Target, a bacterial acylphosphatase: MTLNRTLHVLIHGRVQGVGFRAWTHHQAELHGLNGWVRNCRDGSVEALFSGPDALVEAMLKACQQGPRGAVVERVEVVEDPNMADDPNGDAEDEGFRVLPTV

Starting binder, a nanobody (VHH) of 118 residues: EVQLVESGGGLVQPGGSLRLSCAASGYTSSILLMGWYRQAPGKGREFVAAIISDGSTAYADSVKGRFTISRDNSKNTVYLQMNSLRAEDTAVYYCAALSLLDGPEFYWGQGTQVTVSS

Structure prediction before any mutation:
């Protein structure tokens, strides 16, 4: 019934300098999702969401609107990580984090 | 603005069942997700179950197989059927709705107490 999923997105538009990362962190915690969010130097916001498929879908729909002040033009699904090694950190790979700008 | 009213909480013995209801009112056409969260004393709020607008459901691992979320045909009322209740399920249960009207915002009910005790 419930399937877990990891989704990697790039969020394009007027999405930096509007509180997008903090908003994403709060929303992901309310959705019960693990993962991370960060700014990219090209002006986009990059995020990874991991958790129950339905909640990841709800998070994706929320990102298409974004916080007040944002103008989200496109949410691009980059790839579907499967055995990727990036989110496994130490004993705290649960949770949602804000990462440094890249 | 969305208003949420919960009902159905109470005292129940281990192994028992309860059914929680949550009615949404106000500007409900923009609700993407309705669900249930719970908070035990001294702990943070924990996701329990959710149903999104397309009918998909999600559950916390701790309640899978015991709890079922459902929605009436109007999509304004959700239910949480809680079976095989355990002492660890004791908490205040909050209905929540994610609305997209004025940017994504979570709305919360006042909570209903569920106590599982012999």
């Amino acid at each position: 019934m419930t399937l877990n999923r990891t989704l990697h997105v790039l969020i394009h538009g007027r999405v930096q300098g509007v509180g997008f990362r903090a908003w994403t962190h709060h929303q992901a915690e309310l959705h019960g999702l693990n993962g991370w969010v960060r700014n990219c130097r090209d002006g986009s916001v990059e995020a990874l969401f991991s958790g129950p498929d339905a909640l990841v879908e709800a998070m994706l729909k929320a990102c298409q609107q974004g916080p007040r002040g944002a103008v989200v033009e496109r949410v691009e699904v980059v790839e579907d990580p499967n055995m990727a090694d990036d989110p496994n950190g130490d004993a705290e790979d649960e949770g949602f984090r804000v990462l440094p700008t890249v | 603005e969305v208003q949420l009213v919960e009902s159905g909480g109470g005292l129940v013995q281990p192994g028992g069942s309860l059914r929680l209801s949550c009615a949404a009112s106000g500007y409900t056409s923009s609700i993407l997700l309705m669900g249930w969260y719970r908070q035990a004393p001294g702990k943070g709020r924990e996701f329990v179950a959710a149903i999104i607008s397309d009918g998909s459901t999600a559950y916390a691992d701790s309640v899978k197989g015991r709890f079922t979320i459902s929605r009436d045909n109007s999509k304004n009322t959700v239910y949480l059927q809680m079976n095989s209740l355990r002492a660890e399920d004791t908490a205040v249960y909050y209905c929540a709705a994610l609305s997209l009207l004025d940017g994504p915002e979570f709305y919360w009910g006042q909570g209903t107490q569920v106590t599982v005790s012999s």

The site is mostly helical, taking in the target's Trp23 to His31 and Asp53 to Gln65, with Thr2, Gly32, Pro52, Gly66 and Arg68 alongside. Numbering is sequential along each chain, not by an antibody scheme. Every structure and every effect on binding described here is computed, not measured.

At the start, the binder's Leu32 (CDR1) rests on target Ala58 and Lys61, while its Ile52 and Ala58 (CDR2) cover target Pro52, Ala54 and Leu55. From the framework, Tyr37 meets target Leu30 and Phe47 meets target Leu55. In CDR3, Leu100, Pro104 and Phe106 reach target Gln65, Trp23 and His31, among others. Each trial is compared with the baseline, the best design so far.

Trial 1, T57L+L100F, is predicted to be deleterious. In the baseline, binder Thr57 only grazes target Met1, Thr2 and Ala54, while Leu100 lies against target Gln65 and hydrogen-bonds to it through the backbone. The variant cannot be placed reliably on the target, so no contacts show which swap is responsible.

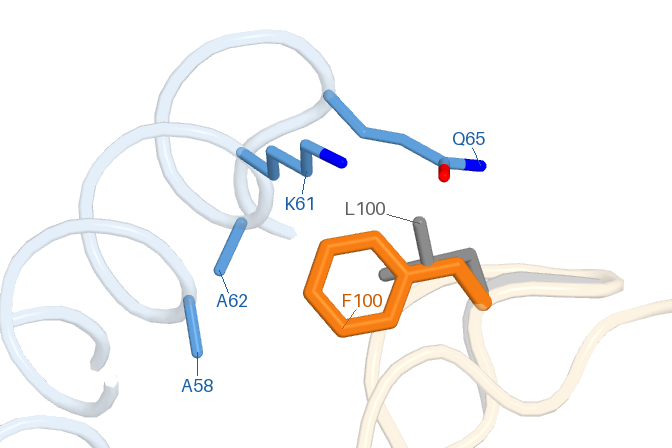
L100F near target Ala58, Lys61, Ala62 and Gln65, with the old side chain gray, the new one orange and the target's residues blue. Here and below, any dashes link polar atoms that lie close in one sampled model; the discussion ignores those that don't recur across predictions.

Trial 2 makes I52T+A58V, and the prediction is deleterious. Binder Ile52 normally covers target Ala54, and binder Ala58 sits on target Pro52 and Leu55. No dependable binding mode emerges after the swaps. A hydroxyl and a branched side chain may be awkward additions to this nonpolar patch.

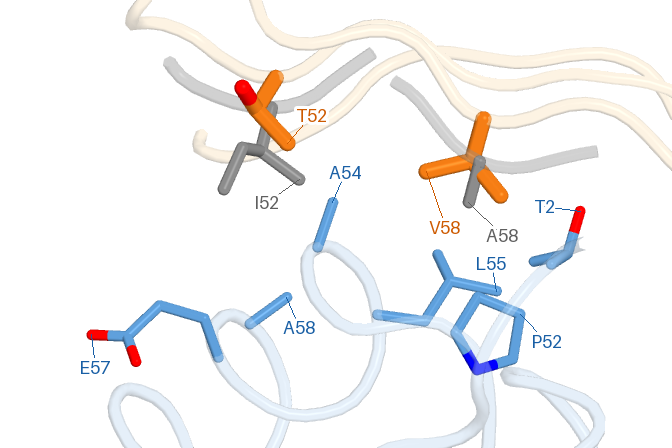
I52T+A58V near target Pro52, Ala54, Leu55 and Ala58.

In trial 3, L32I+S56R is predicted to be beneficial. Binder Ile32 keeps leucine's contacts with target Ala58 and Lys61. Where Ser56 hardly reached target Ala54, Arg56 forms salt bridges with target Asp53 and Glu57, and both it and binder Ile52 now lie against Glu57. Charge pairing is the likeliest source of the gain, despite the like charge of target Arg5 nearby, though neither swap is tested alone. Both enter the baseline.

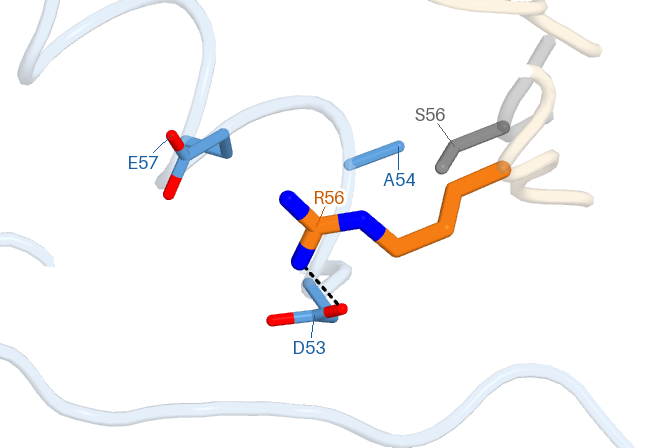
S56R with target Asp53, Ala54 and Glu57.

Trial 4, M34V+L100F, is predicted to be beneficial. Binder position 34 has no stable target contact before or after. Phe100 trades the backbone hydrogen bond to target Gln65 for packing across Lys61, Ala62 and Gln65, whose aliphatic parts can support a flat ring. Binder Phe47 gains target Gly32, while binder Ile32 slips off target Ala58 and Lys61, and Ile52 off Glu57. Both swaps are kept. L100F also appeared in trial 1, so its partner swap or the background evidently matters.

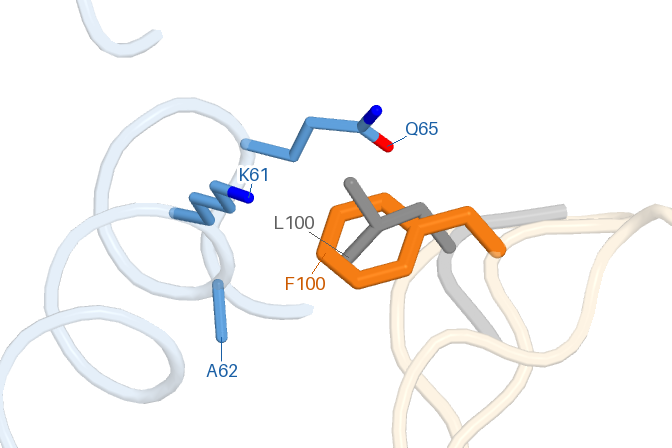
L100F with target Lys61, Ala62 and Gln65.

For trial 5, F100Y+F106I, the predicted effect is strongly deleterious. Binder Tyr100 holds only target Ala62, letting go of Lys61 and Gln65. Ile106 keeps target Leu30 but loses the Gln27 and His31 contacts that phenylalanine made. Reduced packing at either CDR3 position could explain the drop.

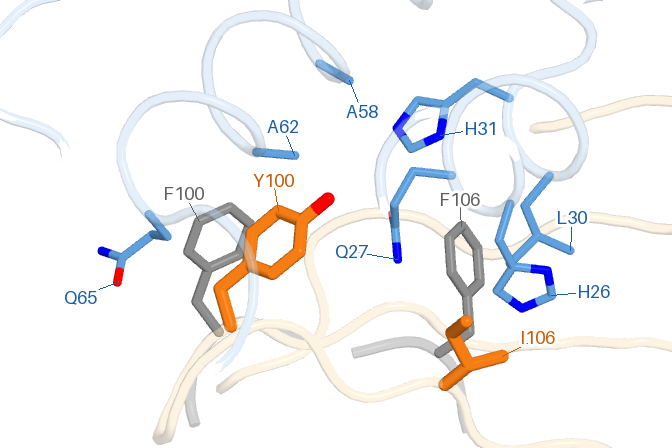
F100Y+F106I near target Gln27, Leu30, His31, Ala62 and Gln65.

Trial 6 combines I52T+T57L and is predicted to be strongly deleterious. Binder Thr52 only brushes target Ala54, which isoleucine covered. Leu57, replacing a threonine with no consistent contact, merely skims target Met1, Thr2 and Ala54. The pair appears to give up a nonpolar contact for very little.

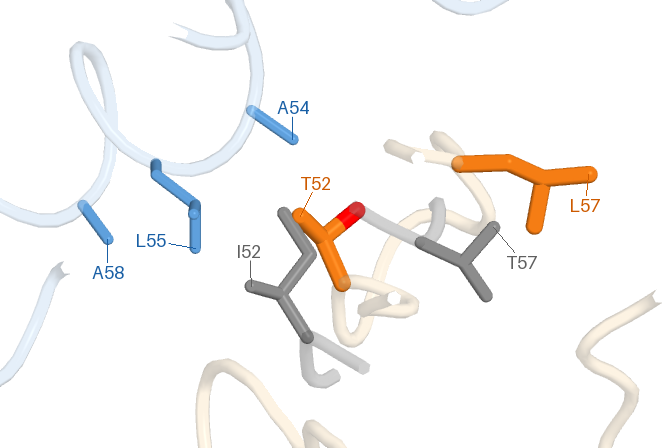
I52T+T57L near target Ala54, Leu55 and Ala58.

L98F+G103D, trial 7, is predicted to be strongly deleterious. Both binder positions go from marginal to real contact: Phe98 lies on target His31 and Ala62, and Asp103 forms a salt bridge with target Arg68. Binder Asp102 gains a backbone hydrogen bond to target Gln65, while Pro104 loses target Ala62. The contacts do not explain so large a drop, although a bulkier residue and the loss of a flexible glycine might strain CDR3.

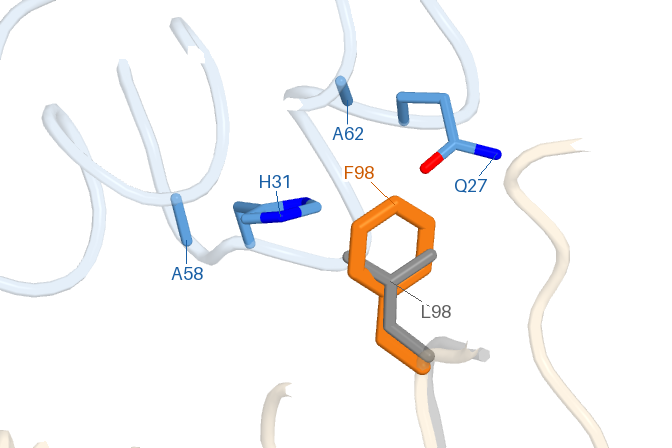
L98F with target Gln27, His31, Ala58 and Ala62.

Trial 8 repeats I52T+A58V on the current baseline, where it is predicted to be strongly deleterious. The binder's Ile52 and Ala58 had covered target Pro52, Ala54 and Leu55, and again the variant finds no reliable placement. The swaps adopted since trial 2 do not rescue this pair.

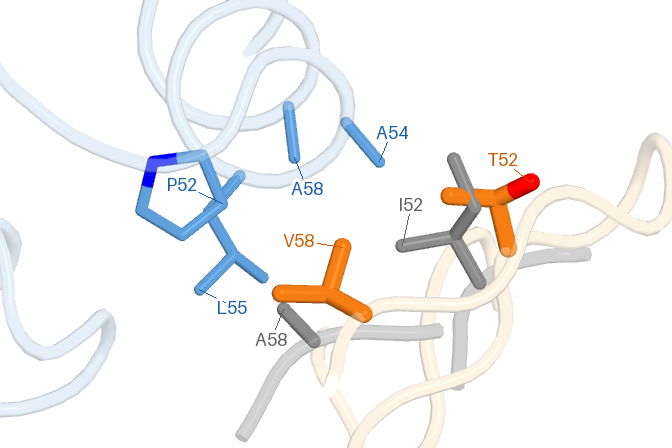
I52T+A58V beside target Pro52, Ala54, Leu55 and Ala58.

In trial 9, A58V+P104T is predicted to be strongly deleterious. Binder Val58 touches target Pro52 and Leu55, as alanine did. Thr104 keeps proline's packing on target Trp23 and Ala62, loses Gln65, and adds hydrogen bonds to Trp23, Ala62 and Gly66. Elsewhere, binder Tyr37 moves its hydrogen bond from target Leu30 to His31, and binder Ile32 gains target Ala58 and Ala62. Binder Phe47 loses target Gly32, and Phe100 loses Ala62. These shifts suggest a disturbed fit, perhaps from losing proline's rigidity or from crowding by valine.

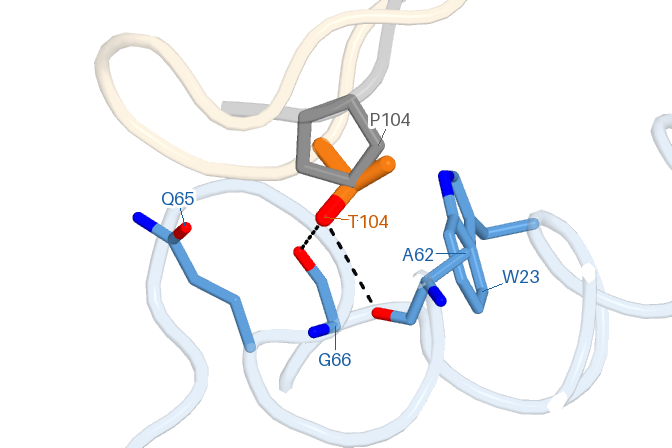
P104T with target Trp23, Ala62, Gln65 and Gly66.

Trial 10, I32D+I52V, is predicted to be beneficial. Binder Ile32 had only a glancing contact with target Ala58 and Lys61, whereas Asp32 lies against Lys61 and forms a salt bridge with it. Binder Val52 is smaller than isoleucine but remains nonpolar and still covers target Ala54. The new charge pair is the more plausible cause, though the swaps are not separated. Both join the baseline.

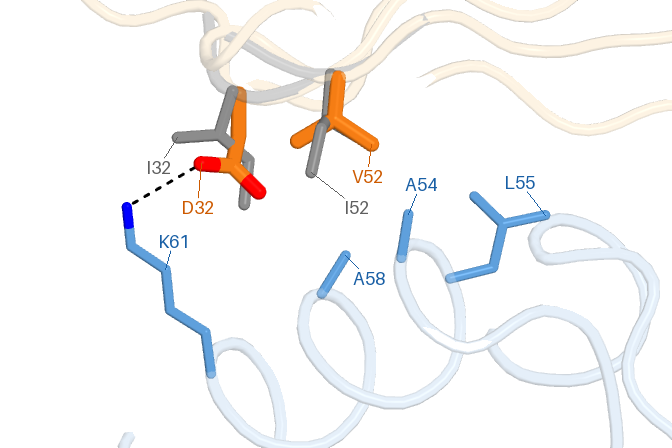
I32D+I52V with target Ala54, Leu55, Ala58 and Lys61.

The prediction for trial 11, L98V+F106Y, is strongly deleterious. Binder Val98 loses leucine's faint contact with target Gln27 and His31. Tyr106 keeps the ring's packing on target Gln27, Leu30 and His31 and adds hydrogen bonds to Gln27 and His31. However, binder Asp32 stops packing against target Lys61, and Val52 leaves target Ala54, so the local gain may come at the expense of the wider fit.

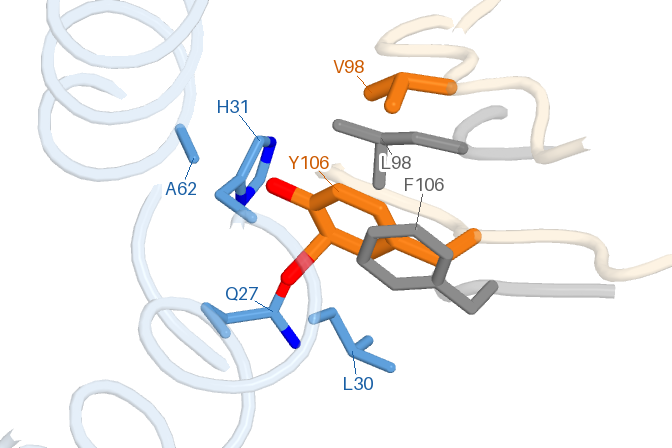
L98V+F106Y with target Gln27, Leu30, His31 and Ala62.

Trial 12, D32I+R56I, is predicted to be strongly deleterious. Binder Ile32 just grazes target Ala58, and the salt bridge to Lys61 is gone. Binder Ile56 rests on target Thr2 and Ala54 but cannot pair with Asp53 and Glu57 as arginine did. Nonpolar contact seems a poor substitute for these charges.

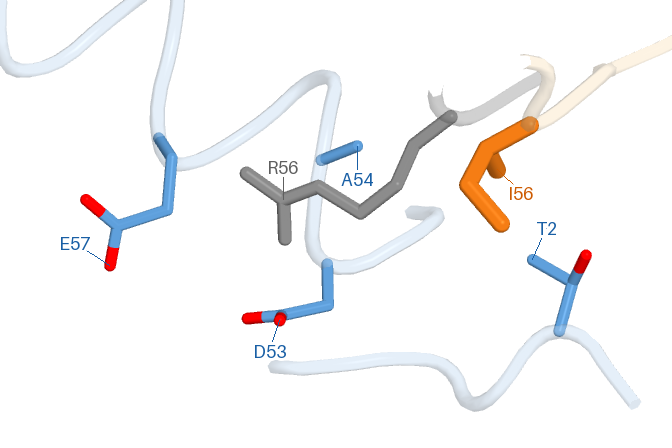
R56I with target Thr2, Asp53, Ala54 and Glu57.

With D32N+R56L, trial 13 is predicted to be deleterious. Binder Asn32 has nearly the shape of aspartate but no charge, and it scarcely reaches target Ala58 and Lys61. Leu56 retains target Ala54 without the salt bridges to Asp53 and Glu57. This again suggests that charge matters at one or both binder positions.

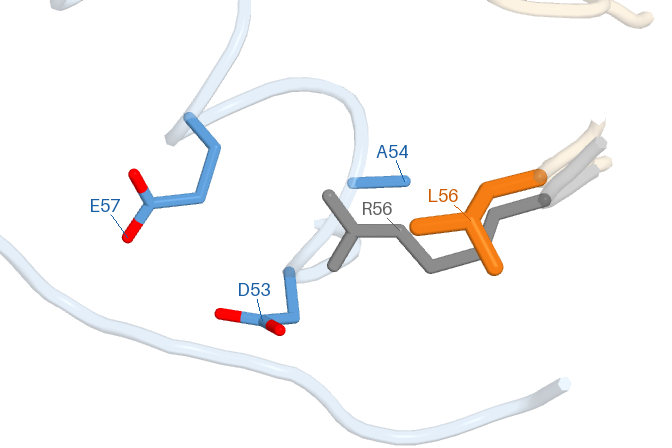
R56L with target Asp53, Ala54 and Glu57.

In trial 14, L98Y+D102E is predicted to be strongly deleterious. Binder Tyr98 reaches target Ala62, where leucine only skimmed Gln27 and His31. Asp102 has a salt bridge to target Arg68 in the baseline, but the longer Glu102 holds no stable contact. Binder Asp32 also loses target Lys61, and Phe106 loses Gln27. The lost salt bridges probably outweigh a new backbone hydrogen bond from binder Thr57 to target Thr2 and new packing of Phe100 on target Ala58.

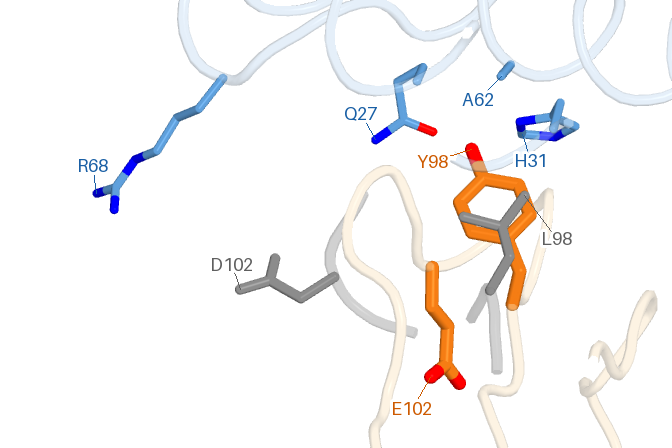
L98Y+D102E with target Gln27, His31, Ala62 and Arg68.

Trial 15 makes V52T+T57I, predicted to be strongly deleterious. Binder Thr52 matches valine in size yet hardly touches target Ala54, and Ile57 grazes target Thr2 just as threonine did. Binder Phe47 loses target His31, and Phe106 loses Gln27. Every variant with Thr52 has fared worse, suggesting a preference for a nonpolar residue, though that swap always comes with another.

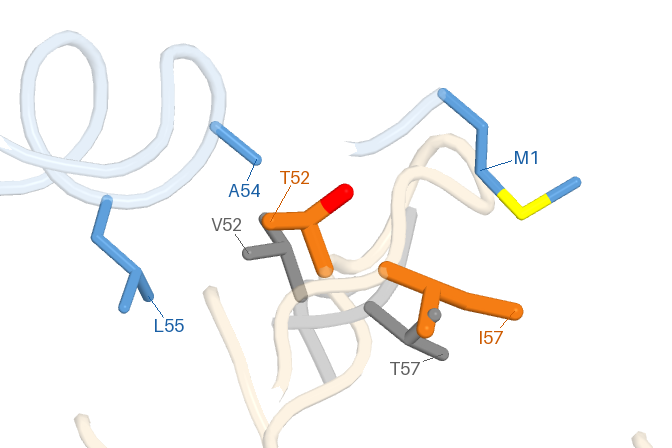
V52T+T57I near target Met1, Ala54 and Leu55.

R56F+D102P, trial 16, is predicted to be strongly deleterious. The swaps remove the binder charges that paired with target Asp53, Glu57 and Arg68, and proline also restricts the CDR3 backbone. No trustworthy complex emerges, so these remain possible causes only.

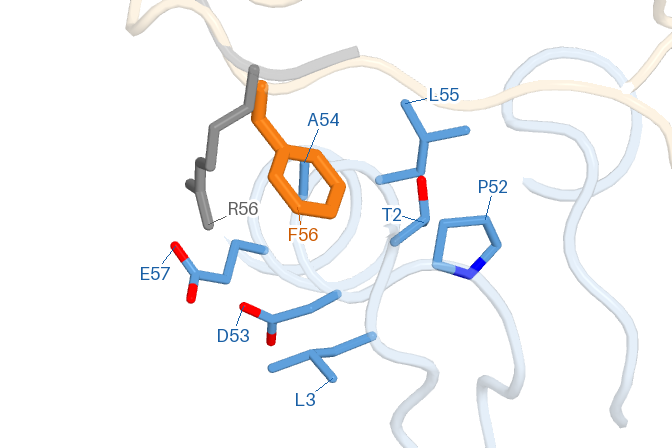
R56F, laid onto the earlier design's pose, near target Asp53, Ala54, Leu55 and Glu57.

The best design overall comes from trial 10 and carries L32D+M34V+I52V+S56R+L100F. It is predicted to be a large improvement on the start, with a confidently modelled interface.

Final sequence: EVQLVESGGGLVQPGGSLRLSCAASGYTSSIDLVGWYRQAPGKGREFVAAIVSDGRTAYADSVKGRFTISRDNSKNTVYLQMNSLRAEDTAVYYCAALSFLDGPEFYWGQGTQVTVSS

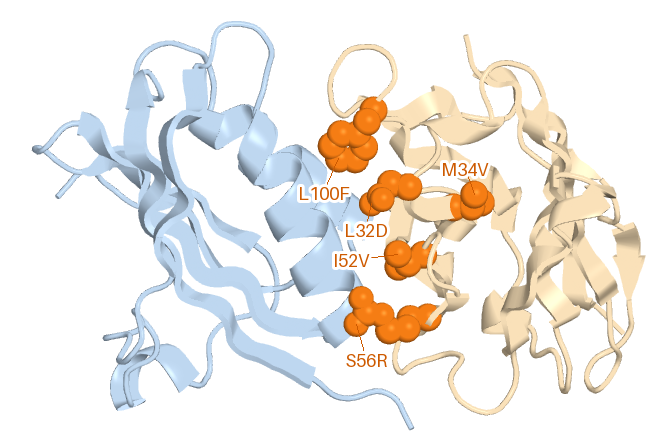
The final complex, with the target pale blue, the binder pale orange and the side chains that differ from the start as orange spheres.

Against this target, the predictions favor nonpolar packing supported by matched charges. The binder's Phe100 covers target Lys61, Ala62 and Gln65, its Pro104 meets Trp23, and its Phe106 spans Gln27, Leu30 and His31. Framework residues also take part: Tyr37 and Trp108 rest on target Leu30, with Tyr37 hydrogen-bonding to its backbone, and Phe47 covers target His31, Gly32 and Leu55. Compact nonpolar residues at binder positions 50, 52 and 58 suit the patch of target Pro52, Ala54 and Leu55. The favored charges are binder Asp32 facing target Lys61, Arg56 facing Asp53 and Glu57, and Asp102 facing Arg68.

The predictions disfavor removing those charges, lengthening Asp102, or putting threonine at binder position 52 or valine at 58. They also disfavor aliphatic replacements for Thr57, tyrosine in place of Phe100 or Phe106, isoleucine at 106, and the swaps tried at Leu98, Gly103 and Pro104. Because all swaps came in pairs, these preferences are inferences, and added hydrogen bonds or salt bridges do not guarantee a better prediction when contacts elsewhere give way.